Side-chain chemistry of a helical minibinder against a Niastella DUF6169 family protein

The site on this DUF6169 family protein from Niastella posed a problem of mixed chemistry. Hydrophobic side chains lay among charged ones, many of them on loops, so a binder had to cover nonpolar surface while leaving nearby polar groups with a partner or with access to water. All structures and outcomes described here were computational predictions, and none came from an assay.

The target sequence was: MYKISYDPSSGSYHFRTENGLTFLCGFRNRTRDLSPVLGIYDIEVWEFYFNSYKTDEQNDSLKKFDKRVSTCISHLIFKFLAPELRVVLYTCDSSDGRHEVRHNLFKQWFNNLVERENYTRLPIEIDQKDETLDLVASARGGIITRKDFPHMDILQKELIDKLPDIFREKIGLLQHSTSPTIST

The starting binder, 90 residues long, was: HEEDEDDEEEEQEEDEEDDEQEEKFNKEYLRLEDELDELLEELERVIKEFRRSKGGSPSEKKRYKEEARELRERIDRVQKELNRAINRYP

Computed backbone of the complex, before any changes:
């Protein structure tokens, strides 16, 4: 596992890989944006985000799959889920067409969780016909939470049941805009 | 002549086999990643040309749709292969 540093000023985590990448990760609170009812029950929905960028200006580095990245991300998610009323939401960026690969990576990161048997992953897979070229526009994402989540009836009604429409709206924004925006 | 069964030689053979498997995986991973990049760039080009021409004639519109569909099918195949390779990585 790489050494993970925390930046309290931004609330983000970062680590540098052997291949010269820097990963910037964090959790953004989305509870109020998604439903005012969730906060009444002290349910916290946090969107996990990650970005990678090259910090080594050498351009001859061999691009390799790095399993230690999976270990780092799984570790962050596990630690973040310690409060029993926390839900991790993730969306797979589709701007470069690699959302299916990212979706599979999140499955692997879930499978690598410490005490995985105490958690569940609910994937969201939405396909919508694009008017352009009759192509299919896709959204991929999901949530990770404890199997014995308290107030599951509330979580189901106020978040899980709404996720497909939230993801469809995101597809529509991408089809009509260069700057996607999530509306409350 | 029995040096081949030395514990140090067995440990070296095991390390060499692990290195060979990792190198084979990395070669396949890179090939699939490069192919996916090329296909995604080509699909983006087709979409841009379609939008710039506003579809053109009915026959041009049909040609762009067919080209995009074929690229999408190839992209789907490559993405599945890439995901299978990742899932098999020890």
């Amino acid at each position: 596992m790489y050494k993970i540093s925390y930046d309290p000023s931004s609330g983000s985590y970062h680590f540098r890989t052997e291949n010269g990448l820097t990963f910037l990760c964090g959790f953004r609170n989305r509870t109020r944006d998604l439903s005012p009812v969730l906060g009444i029950y002290d349910i916290e929905v946090w969107e996990f985000y990650f970005n990678s960028y090259k910090t080594d200006e050498q351009n001859d580095s061999l691009k390799k799959f790095d399993k230690r990245v999976s270990t780092c991300i799984s570790h962050l998610i596990f630690k973040f889920l310690a409060p029993e009323l926390r839900v991790v939401l993730y969306t797979c960026d589709s701007s470069d067409g690699r959302h299916e690969v990212r979706h599979n990576l999140f499955k692997q990161w879930f499978n690598n969780l410490v005490e995985r048997e105490n958690y569940t992953r609910l994937p969201i897979e939405i396909d919508q016909k694009d008017e352009t070229l009759d192509l299919v526009a896709s959204a991929r994402g999901g949530i990770i939470t404890r199997k014995d989540f308290p107030h599951m009836d509330i979580l189901q009604k106020e978040l899980i049941d709404k996720l497909p429409d939230i993801f469809r709206e995101k597809i529509g924004l991408l089809q009509h805009s260069t700057s996607p925006t999530i509306s409350t | 002549h029995e040096e081949d069964e030395d514990d140090e030689e067995e440990e070296q053979e095991e390390d060499e086999e692990d290195d060979e498997q990792e190198e084979k995986f990395n070669k396949e991973y890179l090939r699939l990643e490069d192919e996916l990049d090329e296909l995604l760039e080509e699909l983006e080009r087709v979409i841009k040309e379609f939008r710039r021409s506003k579809g053109g004639s009915p026959s041009e519109k049909k040609r762009y749709k067919e080209e995009a569909r074929e690229l999408r099918e190839r992209i789907d195949r490559v993405q599945k292969e890439l995901n299978r390779a990742i899932n098999r990585y020890p």

In the starting model, two binder helices spanned the site. At one end, binder Phe25, Tyr29, Ile86 and Tyr89 gathered around target Phe65, in a loop that also carried Lys63 and Lys64. In the middle, binder Glu33 and Asp37 formed salt bridges with target Arg98. At the other end, binder Ile47, Phe50, Lys65, Ala68 and Arg72 met the target segment from Thr132 to Val136. Each mutant was made from, and compared with, the best binder so far, termed the reference.

Glu10Asn, early in the first helix, left predicted binding about the same. Neither the acid nor the neutral amide made lasting contact with the target. A contact between binder Asn26 and target Lys64 lapsed without evident cost, and the starting design remained the reference.

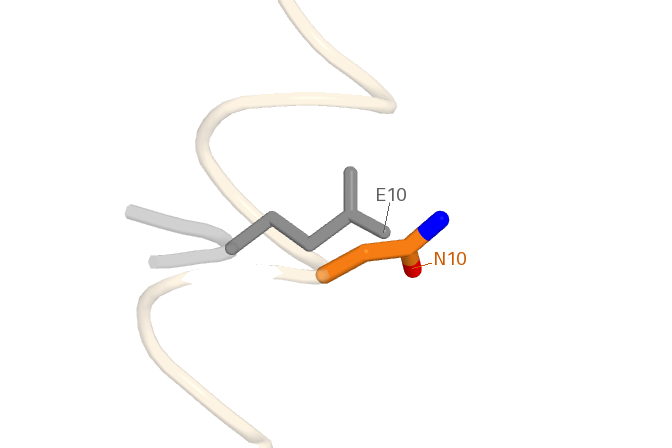
Glu10Asn, with the old binder laid onto the new pose, the old side chain gray and the new one orange; target residues, blue in close-ups, are too distant to appear. The close-ups each come from a single predicted structure, whose polar contacts are dashed; the description keeps to bonds found in a majority of the models.

Leu30Ile also made little difference to predicted binding. Both isomers rested against target Lys63 from the first helix, suggesting that this contact was indifferent to where the side chain branched. Leucine was retained.

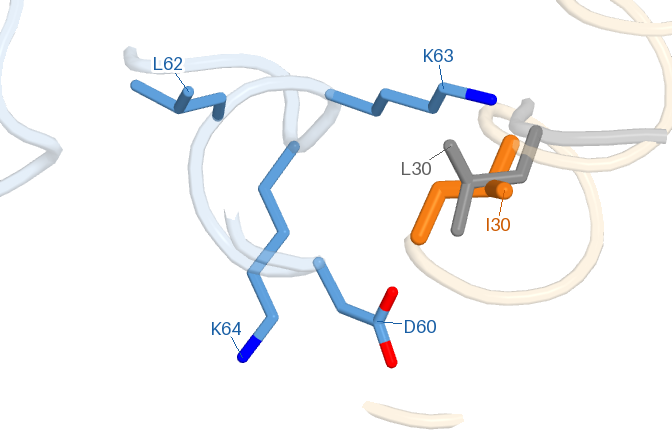
Leu30Ile with target Asp60, Leu62, Lys63 and Lys64.

The mutant combining Phe50Met, Arg51Ala and Ile86Lys was predicted to bind far worse and was discarded. In the reference, binder Phe50 had lain against target Thr132 and Leu133, binder Ile86 had touched target Phe65 and Leu105, and binder Arg51 had had no regular partner. The mutant could not be placed reliably on the target. A charged lysine between hydrophobic residues was a plausible cause, but its effect could not be separated from those of the other substitutions.

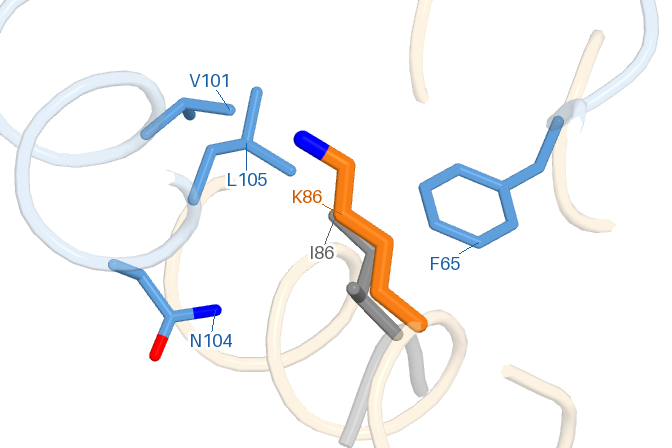
Ile86Lys, laid onto the earlier design's pose, with target Phe65, Val101, Asn104 and Leu105.

With Asn26Gly, the design was predicted to bind worse, and the reference stood. The asparagine had leaned on target Lys64 from the first helix, whereas glycine held no contact. Binder Phe25, Leu30 and Pro90 also lost their respective contacts with target Phe65, Lys63 and Lys67, which suggested that Asn26 helped to seat this end of the binder.

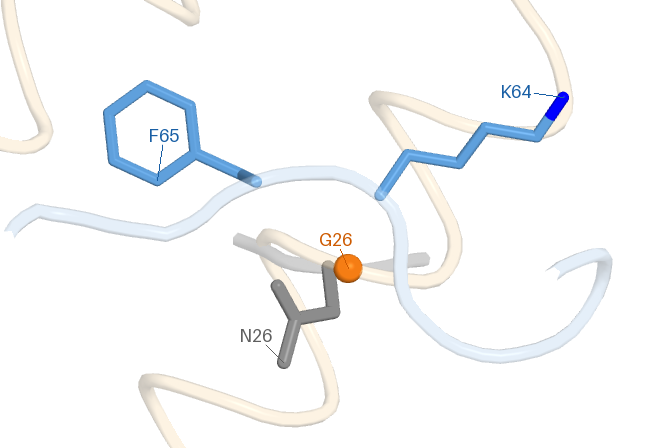
Asn26Gly with target Lys64 and Phe65.

Phe25Leu, Ala68Tyr and Leu82Phe together made predicted binding far worse and were not kept. The original residues had touched target Phe65, Leu135 and Val101, respectively, and no dependable arrangement emerged for the mutant. Aromatic rings at positions 68 and 82 may have crowded the binding face of the second helix, although no single substitution could be blamed.

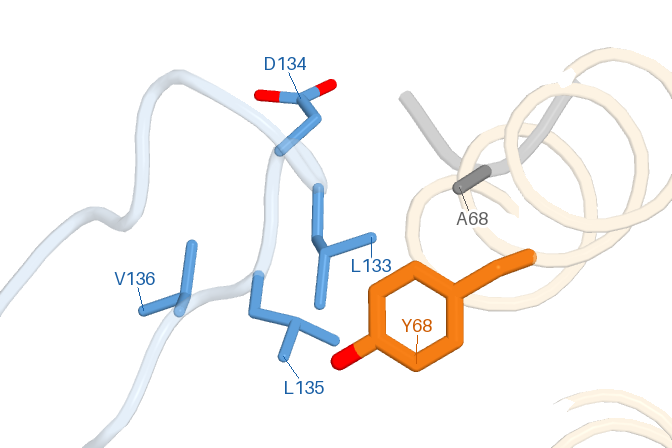
Ala68Tyr with target Leu133, Asp134, Leu135 and Val136.

The Arg72Gln mutant was predicted to bind better and became the reference. From the second helix, arginine had formed a hydrogen bond to the backbone of target Val136. Glutamine preserved that bond and also settled against target Leu135 and Val136, so the shorter, neutral side chain appeared to fit the strand more closely. Farther along the helix, binder Asn83 gained a hydrogen bond to the backbone of target Glu100, and binder Gln79 replaced Leu82 against target Val101.

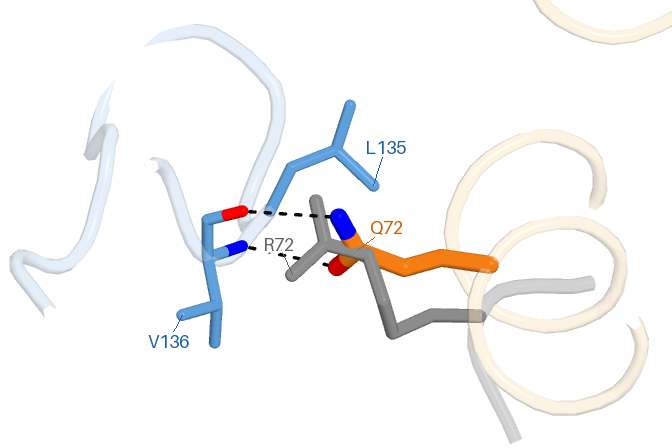
Arg72Gln with target Leu135 and Val136.

Tyr29Asn, in the first helix, worsened predicted binding and was set aside. The tyrosine had spread across target Lys63, Lys64 and Phe65, while asparagine only grazed Lys63 and Phe65. An aromatic ring can cover both a phenyl group and the methylene chains of lysines, and the small amide probably offered too little surface to do so.

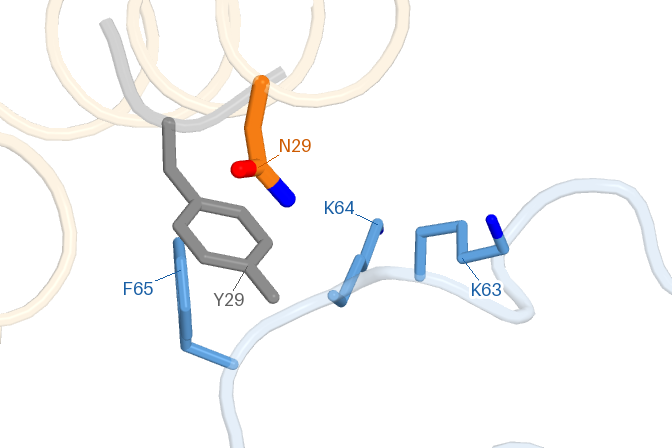
Tyr29Asn with target Lys63, Lys64 and Phe65.

Predicted binding was essentially unchanged by Glu9Gly, which was not adopted. Neither residue engaged the target from this early part of the first helix. Binder Ile47 lost its contact with target Leu135, with no apparent penalty.

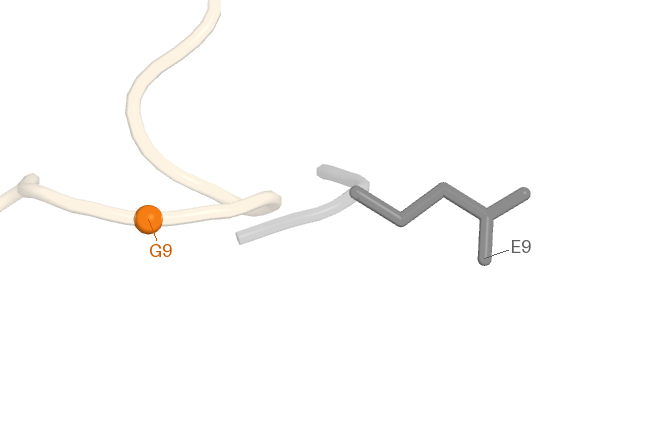
Glu9Gly, with the old binder laid onto the new pose and no target residue near enough to draw.

The Tyr29Glu mutant was predicted to bind far worse, so tyrosine stayed. The ring that had covered target Lys63, Lys64 and Phe65 was gone, and the model yielded no trustworthy complex. Although an acid might seem suited to neighboring lysines, this result and that of Tyr29Asn both pointed to a need for broad nonpolar surface. Stripping water from a carboxylate beside target Phe65 may have added to the cost.

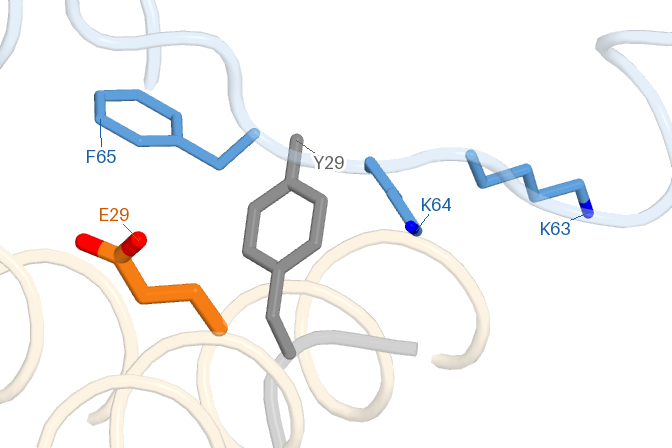
Tyr29Glu, laid onto the earlier design's pose, with target Lys63, Lys64 and Phe65.

Leu30Val, Glu33Arg and Leu36Val, all in the first helix, gave a mutant predicted to bind about as well as the reference, which was retained. Binder Val30 still touched target Lys63, but target Arg98 lost both its salt bridge to position 33 and its contact with position 36. The new Arg33 instead lay along target Lys63 and hydrogen-bonded to its backbone, while binder Asp34 and Asp37 lost their salt bridges to that lysine. New hydrogen bonds from binder Lys65 and Gln79 to the target backbone may have helped to offset these losses.

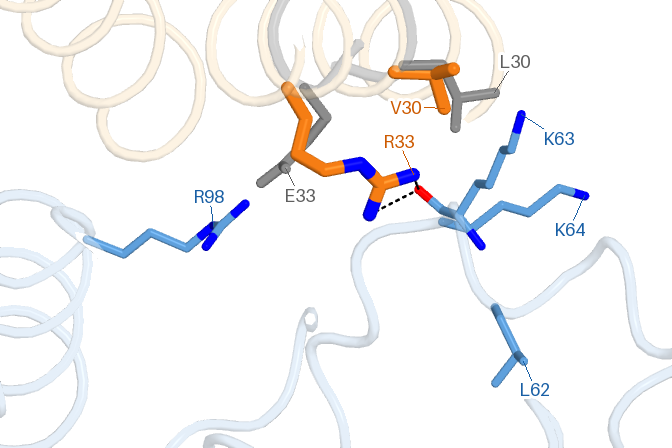
Glu33Arg and Leu30Val with target Leu62, Lys63, Lys64 and Arg98.

The combination of Glu33Ala, Glu44Pro and Ala68Val was predicted to bind worse and was dropped. Binder Ala33 could not form the salt bridge to target Arg98, and Pro44 lost the glutamate's contact with target His176, including a hydrogen bond to its backbone. Binder Val68 still met target Leu135. Proline lacks the amide hydrogen that a helix relies on and may have distorted the first helix, but the lost polar contacts or the bulkier valine could also have contributed.

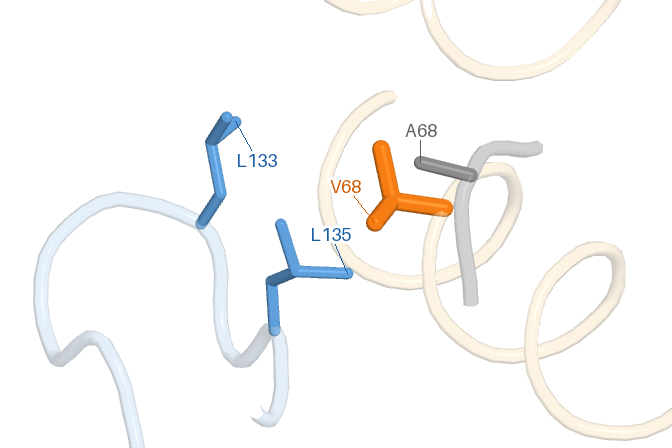
Ala68Val with target Leu133 and Leu135.

Phe25Gly improved predicted binding and joined Gln72 in the reference. The phenylalanine had rested on target Phe65, which glycine scarcely reached. However, binder Asn26 gained hydrogen bonds to the backbone of target Leu62 and Lys64, and binder Glu22 formed a salt bridge with target Lys63 as binder Tyr29, Leu30 and Asp34 released it. Removing the ring may have let the target loop settle differently against the first helix, in an exchange worth more than the aromatic contact.

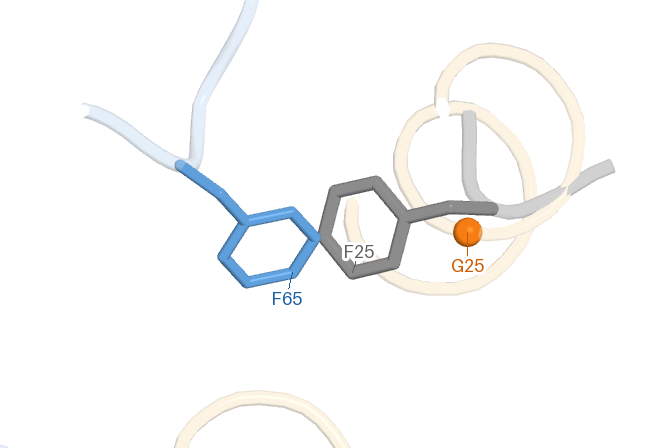
Phe25Gly, with the old binder laid onto the new pose, beside target Phe65.

Asn26Gly, made now in this new reference, was again predicted to bind worse and was rejected. The asparagine's hydrogen bonds to the backbone of target Leu62 and Lys64 disappeared, as did its close fit against Lys63 and Lys64, and glycine supplied no replacement. The binder shifted, and its Glu22 and Glu33 lost their salt bridges to those lysines. In both backgrounds, therefore, Asn26 appeared to anchor the helix to the loop, although the poor helix-forming tendency of glycine may also have mattered.

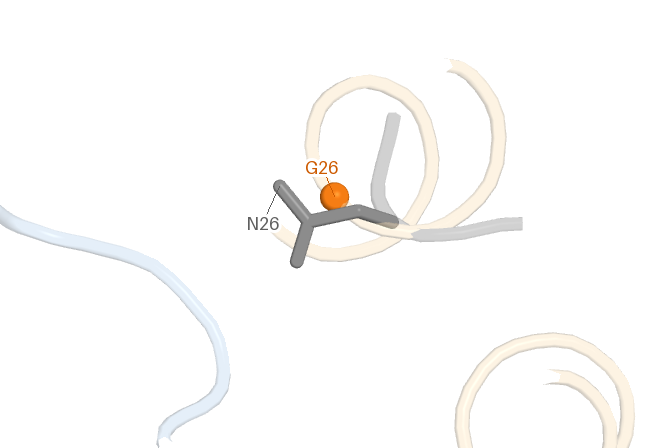
Asn26Gly, with the old binder laid onto the new pose and no target residue close enough to show.

Predicted binding was far worse with Gln72Trp, and glutamine was kept. Tryptophan maintained the hydrogen bond to the backbone of target Val136 and the contact with Leu135, but it no longer nestled against Val136 and reached target His99 and Leu173 instead. The binder moved, and at the distant loop its Glu22 lost the salt bridge to target Lys63, while its Asn26 traded hydrogen bonds to the backbone of target Leu62 and Lys64 for that of Lys63. The bulky indole probably forced this displacement, consistent with glutamine having also outperformed the longer arginine.

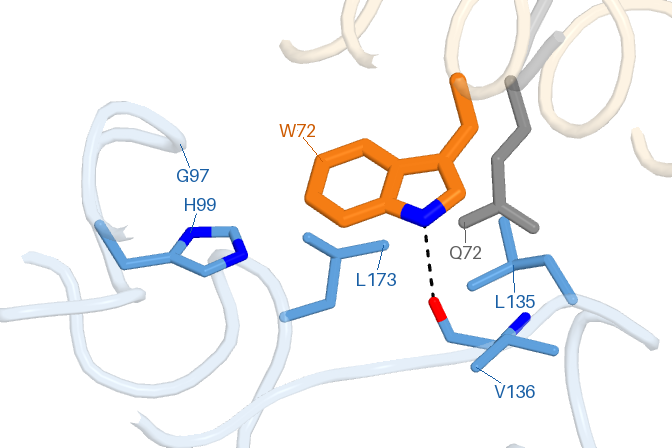
Gln72Trp with target Gly97, His99, Leu135, Val136 and Leu173.

The mutant carrying Glu10Asn, Glu22Arg and Ala85Leu was predicted to bind better, and all three substitutions were carried forward. Binder Arg22 hydrogen-bonded to the backbone of target Phe65, in place of the glutamate's salt bridge to target Lys63. On the second helix, Leu85 pressed against target Phe65, which alanine had only brushed, and binder Asn26 gained contact with the same residue. Position 10 remained clear of the target and its substitution had been neutral alone, so the gain probably arose at position 22, position 85 or both.

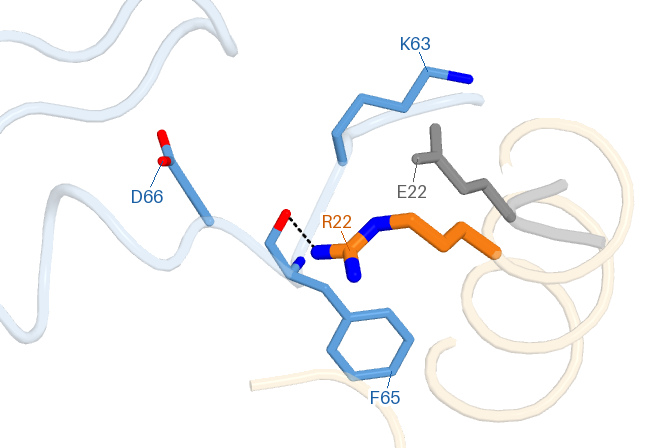
Glu22Arg with target Lys63, Phe65 and Asp66.

This mutant was the best design overall. It differed from the start by Glu10Asn, Glu22Arg, Phe25Gly, Arg72Gln and Ala85Leu, was predicted to bind far better than the starting binder, and had an interface modelled with confidence.

Its sequence was: HEEDEDDEENEQEEDEEDDEQREKGNKEYLRLEDELDELLEELERVIKEFRRSKGGSPSEKKRYKEEARELQERIDRVQKELNRLINRYP

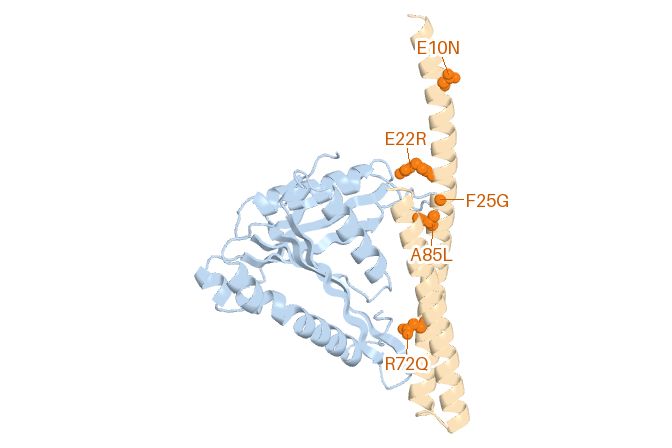
The whole final complex, with the target pale blue, the binder pale orange and the side chains that differ from the start as orange spheres.

Taken together, the predictions favored a binder that surrounded target Phe65 with nonpolar surface while hydrogen-bonding to the backbone of its loop. On the binder, this meant an aromatic ring at position 29, the small amide of asparagine at 26 and glycine in preference to phenylalanine at 25. Arginine at 22 and leucine at 85 were supported only as part of a group. At the target's Leu135 and Val136, a medium-sized, neutral hydrogen-bonding side chain was preferred at binder position 72. Binder Ile47, Phe50 and Ala68 gave hydrophobic cover nearby, Glu33 and Asp37 paired with target Arg98, and binder Asn83 and Asn87 bonded to target Asn104, although none of these was tested alone and the Glu33 salt bridge proved replaceable in one combination.

The predictions disfavored asparagine or glutamate at binder position 29, glycine at 26 and tryptophan at 72. With less certainty, because the substitutions came in groups, they also argued against a charge at 86, aromatic bulk at 68 and 82, and proline within the first helix.